# Nanobody substitutions against CbpM

The target is the chaperone-modulator protein CbpM from Enterobacterales.

Target sequence: MAEIEITYTVTELCQSTGIMQDELVEVVGLGVIMPLEPEATVWVFDADALNNLKRARRLQHELDLDWSGVAMTLMLLERIEQLKKENDQLRRQLDRFVQTS

Starting nanobody, numbered sequentially along the chain: QVQLQESGGGLVQAGGSLRLSCTTSGFNTRFAIISWFRQAPGEEREFVGEINVALDITRYADSVKGRFTISRDNAKNTFYLQMNSLKTEDTAVYYCARLRSILSSPGDPKNYDPWGQGTQVTVSS

A model of the two together, with the target as the first chain:
Amino acid sequence: MAEIEITYTVTELCQSTGIMQDELVEVVGLGVIMPLEPEATVWVFDADALNNLKRARRLQHELDLDWSGVAMTLMLLERIEQLKKENDQLRRQLDRFVQTS
Amino acid sequence: QVQLQESGGGLVQAGGSLRLSCTTSGFNTRFAIISWFRQAPGEEREFVGEINVALDITRYADSVKGRFTISRDNAKNTFYLQMNSLKTEDTAVYYCARLRSILSSPGDPKNYDPWGQGTQVTVSS
Repeated sequence: MAEIEITYTVTELCQSTGIMQDELVEVVGLGVIMPLEPEATVWVFDADALNNLKRARRLQHELDLDWSGVAMTLMLLERIEQLKKENDQLRRQLDRFVQTS
Repeated sequence: QVQLQESGGGLVQAGGSLRLSCTTSGFNTRFAIISWFRQAPGEEREFVGEINVALDITRYADSVKGRFTISRDNAKNTFYLQMNSLKTEDTAVYYCARLRSILSSPGDPKNYDPWGQGTQVTVSS
């Protein structure tokens, strides 16, 4: 018995998020979301892509950004999370050093 | 069509230098995250380093930090891996790859698409 993975067409993504089809093409071109098979003649997307598109749309609307600004913001947010993790790791490493000395 | 192609591999003496190129086509490189990986015979692909184009940030695996440098040529859509102070342990097939999405976790080969075909680097003692 095969598991069925839910996929979304371009039309379904646009309807779910309220973005225009030409905007979706721009968002894909920026690498914010990617279709499952980018070279296919008909694009389909998974649930992660839909969720990421909703997040991107919120940023676009709330901050009045163009899609390039949204992409940059998302990259900066990912960098902040990476730096927080590194900071936490360094703090734990320093704590271990103090306790063992 | 989205494509990456490595070139510049070859035979080099230990302590020497070599520069690899990764020529890109078919995608917007402005927000691209491009990584170099390497694979020695019988081993898994190992992360070497990456460049985040939009943020102009590079990072490297500890095994190559200070010896390898990643850079970019805007005019040619080409990324470079400058390898200095080469060691026999650096012998591998080197690949460039694009992170699938700007939101993908870097470092895991599964999160990259497309991949280049690879270029052989052999470091003799």

Every structure and outcome described here is a computational prediction, not a measurement.

## L55K

L55K, in CDR2, ranks far worse than the starting design, which remains the running best. The binder's Leu55 lies against Met75 and Leu76 on a target helix. Lysine would bring a charge to this nonpolar patch, a plausible cost, but the mutant cannot be placed reliably on the target, so its contacts are unknown.

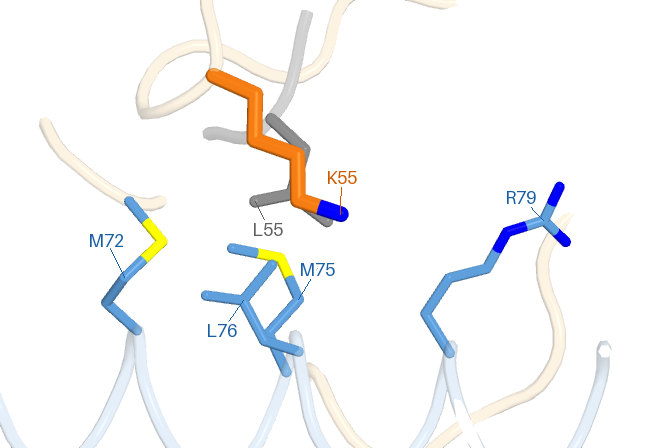
L55K beside target Met72, Met75, Leu76 and Arg79, with the old side chain in gray, the new one in orange and target residues in blue. Throughout, dashed lines are the polar contacts of just the one model drawn; a bond that most other predictions lack is treated as absent in the text.

## I102F

I102F, in CDR3, is computed to be strongly favorable and becomes the running best. The binder's Ile102 forms a backbone-to-backbone hydrogen bond with target Gly31 and nestles against Gly31, Val32, Ala71 and Met75. Phe102 keeps all of this and also reaches Leu74, suggesting that the larger ring better fills the space between the target's loop and helix.

Elsewhere, binder Asn52 now meets target Met75, and binder Arg100 hydrogen-bonds to the backbone of target Leu36. Binder Ile33 loses its contact with Met75, as does Leu55 with Leu76.

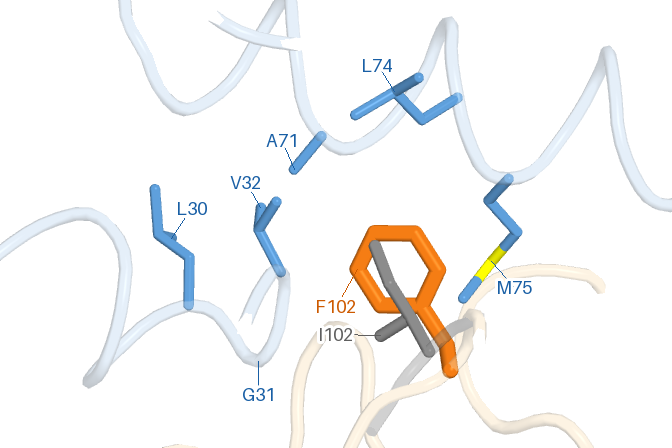
I102F among target Leu30, Gly31, Val32, Ala71, Leu74 and Met75.

## F102V

With F102V, the design ranks far worse, so Phe102 stays. Valine is nonpolar but probably too short to span the gap from target Gly31 and Val32 to Leu74 as the ring does. No dependable model of the complex is available to confirm this.

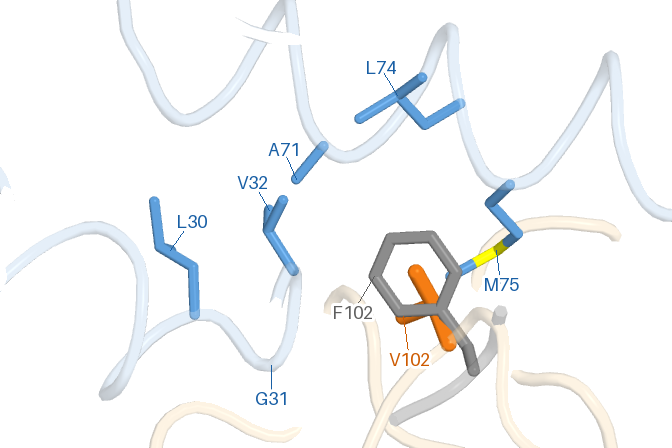
F102V with target Gly31, Val32, Ala71, Leu74 and Met75.

## A54Y/F102M

The double mutant A54Y/F102M is computed to be strongly unfavorable and is dropped. In the running best, Ala54 of CDR2 touches target Met75, as does Phe102. Tyrosine adds considerable bulk at the first position, while methionine replaces a rigid ring with a flexible chain at the second. The mutant's placement is uncertain, and the loss cannot be assigned to either substitution.

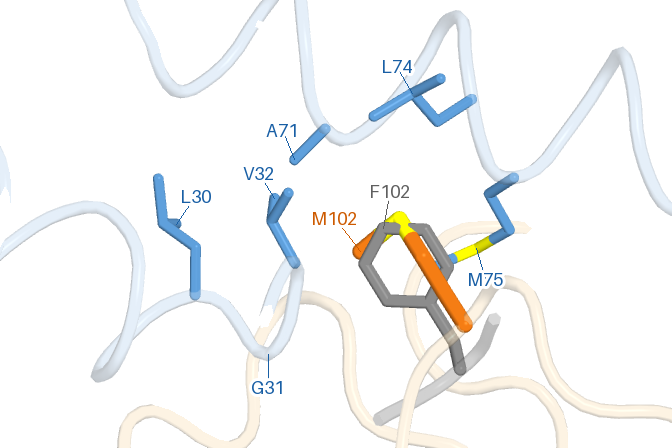
F102M with target Gly31, Val32, Ala71, Leu74 and Met75.

## D113Y

D113Y, in CDR3, ranks better and joins I102F in the running best. The binder's Asp113 only grazes Met34 and Pro38 in a target loop. Tyr113 rests against both and against Glu39, to which it also hydrogen-bonds. Tyrosine seems to suit this mixed surface, offering a ring to the nonpolar residues while removing a negative charge near the glutamate.

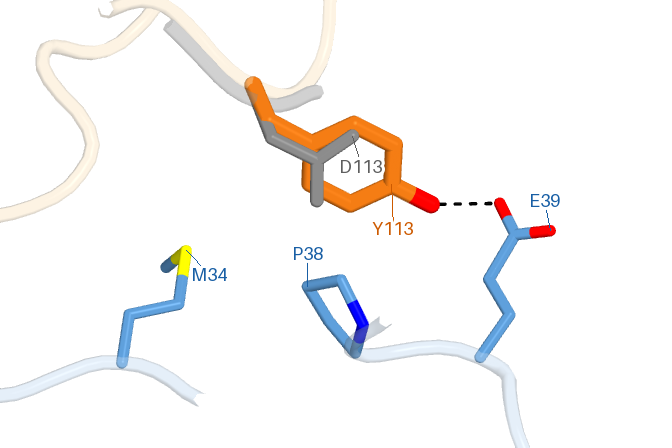
D113Y next to target Met34, Pro38 and Glu39.

## R30N/F102E

R30N/F102E ranks far worse, and neither substitution is kept. In CDR1, Arg30 hydrogen-bonds to target Ser68, whereas Asn30 finds no lasting partner. Glu102 retains the backbone bond to target Gly31, lies against Val32, Ala71 and Met75, and hydrogen-bonds to the Met75 backbone, but it misses Leu74. Binder Asn52 leaves Met75, while binder Phe31 and Leu55 pick up Ser68 and Leu76, respectively. A carboxylate in nonpolar surroundings is a likely penalty, although this mutant does not separate the substitutions.

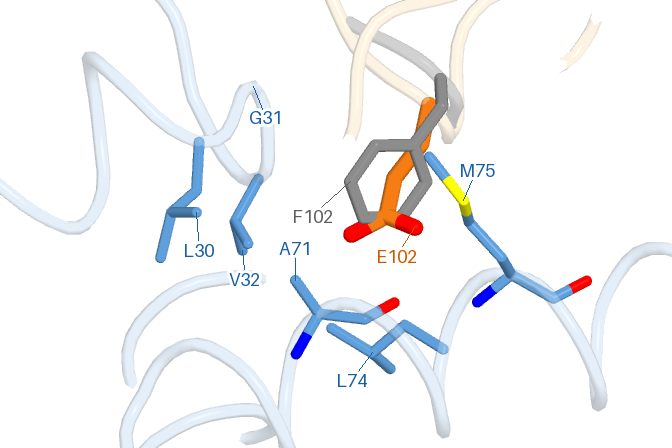
F102E among target Gly31, Val32, Ala71, Leu74 and Met75.

## F102I

F102I, a return to the starting residue, is computed to be strongly unfavorable, and the running best keeps Phe102. Isoleucine preserves the backbone bond and the packing with target Gly31, Val32, Ala71 and Met75, but gives up Leu74. Binder Asn52 also loses Met75, while Phe31 gains target Ser68. The ring's longer reach appears to matter even with Tyr113 present.

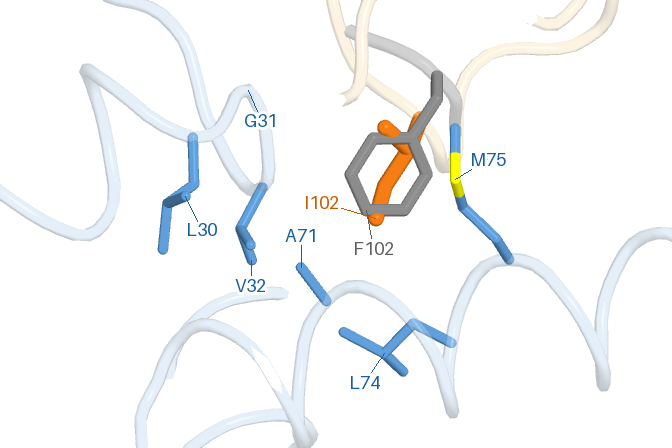
F102I with target Gly31, Val32, Ala71, Leu74 and Met75.

## L55W

The L55W mutant ranks far worse and is set aside. In the running best, Leu55 sits against target Met75 and Arg79. Trp55 keeps Met75 but trades Arg79 for Met72 and Leu76. Covering more nonpolar surface does not help here, perhaps because the bulky indole fits poorly along the helix, though the contacts alone do not explain so large a drop.

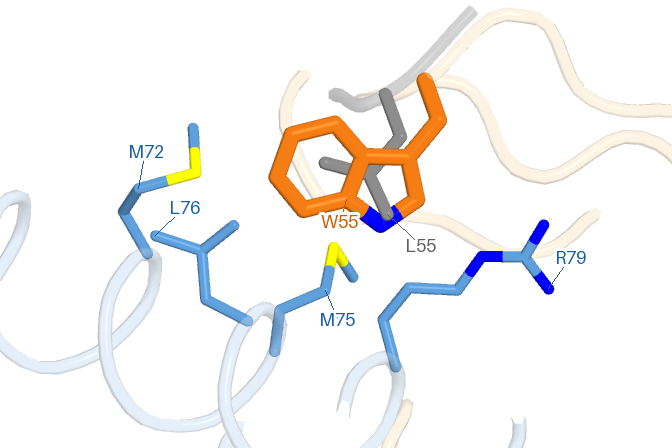
L55W beside target Met72, Met75, Leu76 and Arg79.

## I57Q/F102V

I57Q/F102V is computed to be strongly unfavorable, leaving the running best unchanged. In CDR2, the packing of Ile57 against target Arg79 gives way to a hydrogen bond from Gln57. Val102 holds the backbone bond to target Gly31, but its packing shrinks to Met75 alone. Binder Asn52 loses Met75, while Phe31 gains target Ser68 and Leu55 gains target Leu76. Since F102V ranks far worse by itself, it could account for this result, and the effect of I57Q remains unknown.

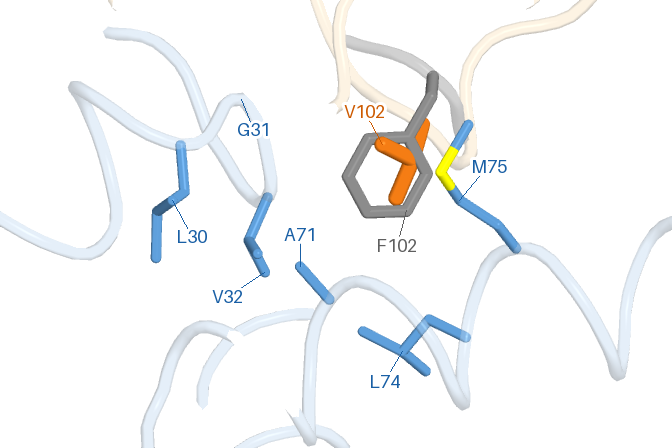
F102V among target Gly31, Val32, Ala71, Leu74 and Met75.

## N52T

N52T, in the binder's CDR2, ranks about level with the running best and is not carried forward. Asparagine and threonine both touch target Met75, and the mutant adds a contact between binder Phe31 and target Ser68. Either small polar side chain seems adequate here.

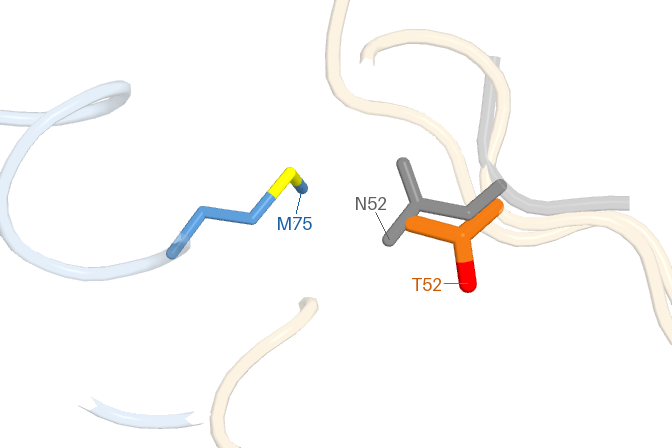
N52T next to target Met75.

## S101N

S101N, in CDR3, is computed to be unfavorable and is not kept. The binder's Ser101 hydrogen-bonds to the target backbone at Gly31 and Val32. Asn101 lies against Gly31, Val32 and Ile33 of the target without making those bonds. Its amide may be paying for partial burial with no polar partner in return.

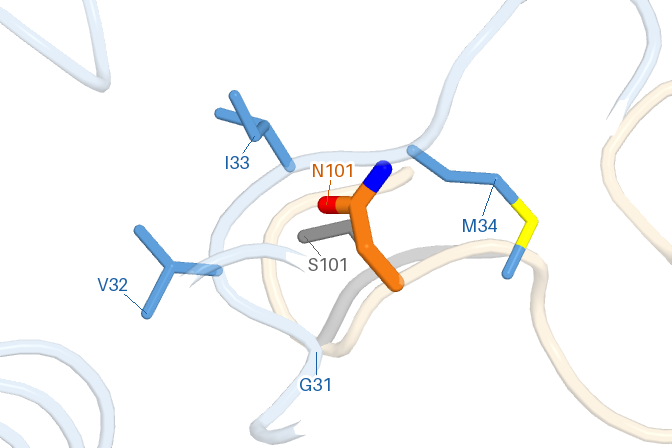
S101N along target Gly31, Val32, Ile33 and Met34.

## A54K/S101T

A54K/S101T ranks better, and both substitutions enter the running best. Where binder Ala54 touches only target Met75, Lys54 also reaches Met72, presumably through the nonpolar stem of its side chain. Thr101 gives up the serine's hydrogen bonds and fits along the target loop at Gly31, Val32, Ile33 and Met34. Its methyl group may suit this surface better than asparagine's amide does, but neither substitution is tested alone, so the credit belongs to the pair.

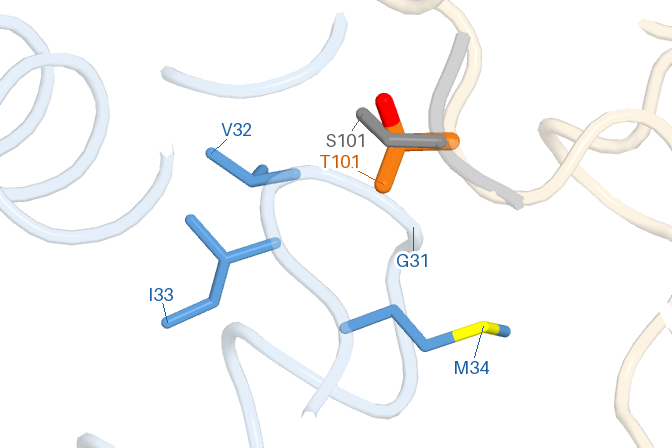
S101T along target Gly31, Val32, Ile33 and Met34.

## L103R

L103R, in CDR3, ranks far worse, so Leu103 stays. The leucine rests against the target's Asn52, Leu74 and Glu78. Arg103 hydrogen-bonds to that asparagine and forms a salt bridge with Glu78, and binder Phe31 gains target Ser68. However, the arginine loses Leu74 and comes close to the positive charge of target Arg55. Lost packing and repulsion probably outweigh the new polar interactions.

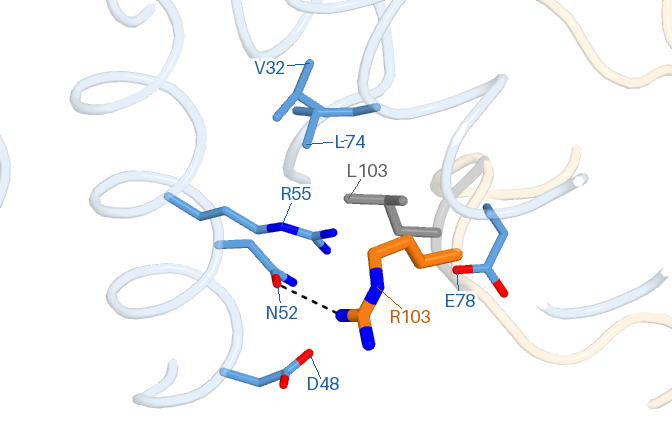
L103R among target Val32, Asp48, Asn52, Arg55, Leu74 and Glu78.

## R98K

R98K, in CDR3, is computed to be roughly neutral, and Arg98 is retained. Both side chains are positively charged and only brush target Met34, so the exchange appears to alter little at the interface.

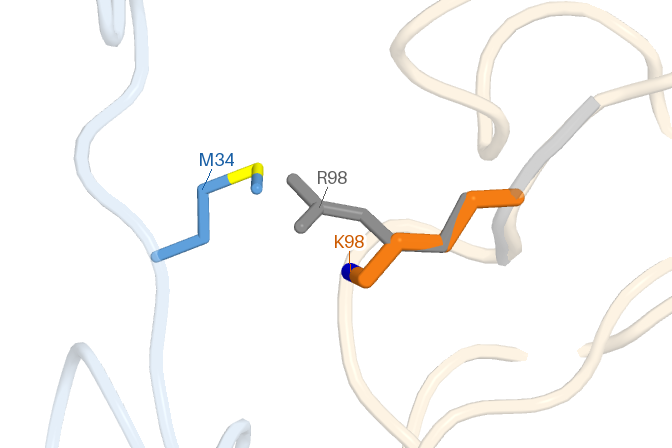
R98K near target Met34.

## L55K

Made on the current running best, L55K again ranks far worse and is dropped. This time the complex can be modelled: Lys55 lies against target Met75 and Arg79 just as leucine does, but brings its positive charge close to the arginine. Repulsion is the likely cost. Lysine is accommodated next door at binder position 54, where its target partners are uncharged methionines.

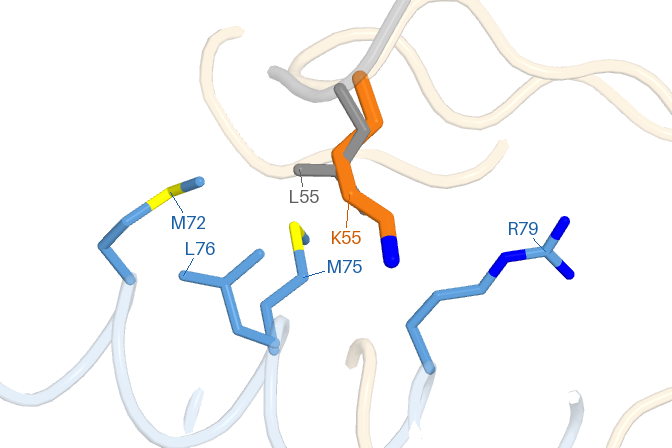
L55K beside target Met72, Met75, Leu76 and Arg79.

## L55K/R98S

L55K/R98S is computed to be strongly unfavorable, and the running best stands. It replaces both the leucine that meets target Met75 and Arg79 and the arginine that skims Met34. The prediction settles on no reliable arrangement of the complex. L55K alone could explain the drop, so little can be said about R98S.

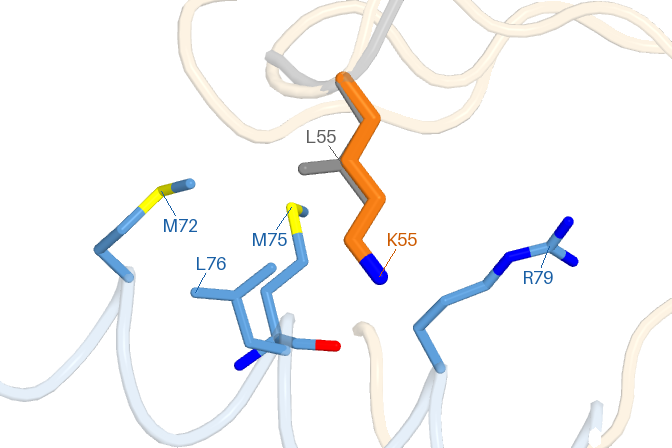
L55K, with the mutant superimposed on the earlier design's pose, beside target Met72, Met75, Leu76 and Arg79.

## R30G

R30G, in CDR1, leaves the ranking about the same and is not adopted. The hydrogen bond from Arg30 to target Ser68 disappears, and glycine makes no persistent contact in its place. That bond therefore seems to add little to predicted binding, which also points to F102E as the main liability in R30N/F102E.

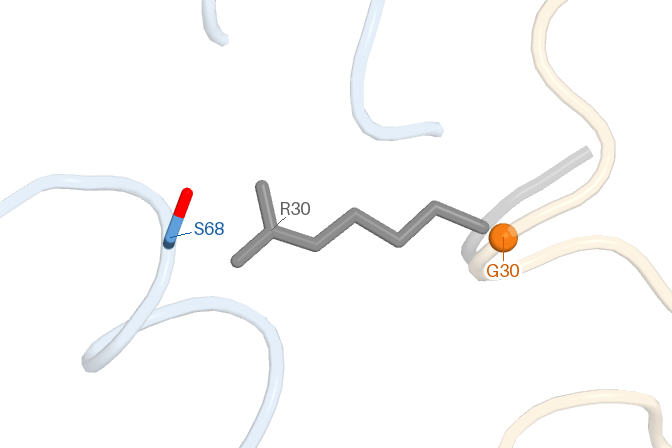
R30G near target Ser68.

## I102F/D113Y/A54K/S101T

The best design overall carries I102F/D113Y/A54K/S101T. It ranks far better than the start, and its interface is predicted with confidence.

Final sequence: QVQLQESGGGLVQAGGSLRLSCTTSGFNTRFAIISWFRQAPGEEREFVGEINVKLDITRYADSVKGRFTISRDNAKNTFYLQMNSLKTEDTAVYYCARLRTFLSSPGDPKNYYPWGQGTQVTVSS

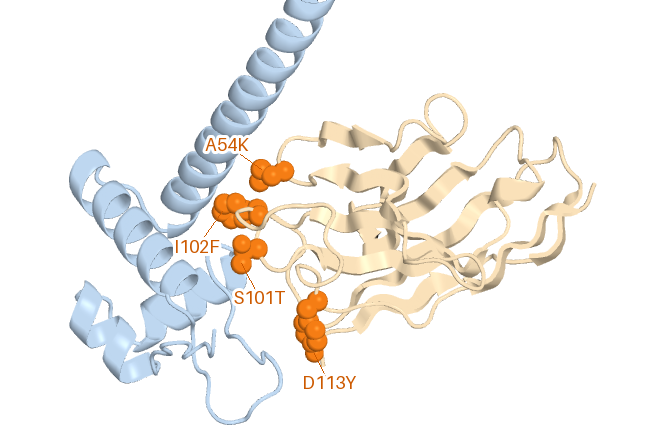
The whole final complex, with the target in pale blue, the binder in pale orange and the side chains that differ from the start as orange spheres.

The predictions favor a binder that covers CbpM's nonpolar helical surface at Ala71, Met72, Leu74 and Met75 together with the loop from Gly31 to Glu39. Binder position 102 bridges the two, and phenylalanine is the best residue tried there, holding the backbone bond to Gly31 while reaching Leu74. Leucine is preferred at positions 55 and 103, and tyrosine at 113 extends the interface along the target loop. Lys54 and Thr101 are favored as a pair.

The binder's Phe31 lies against target Leu30, Ala71, Met72 and Met75, its Ile57 against Arg79 and its Arg100 against Met34, although no mutant isolates their contributions. Binder positions 30, 52 and 98 tolerate the single substitutions tried.

The predictions disfavor smaller or acidic side chains at binder position 102, tryptophan at 55, and positive charge at 55 or 103, where target Arg79 and Arg55 are close by. Overall, they favor well-fitted nonpolar packing over hydrogen bonds or salt bridges gained at its expense.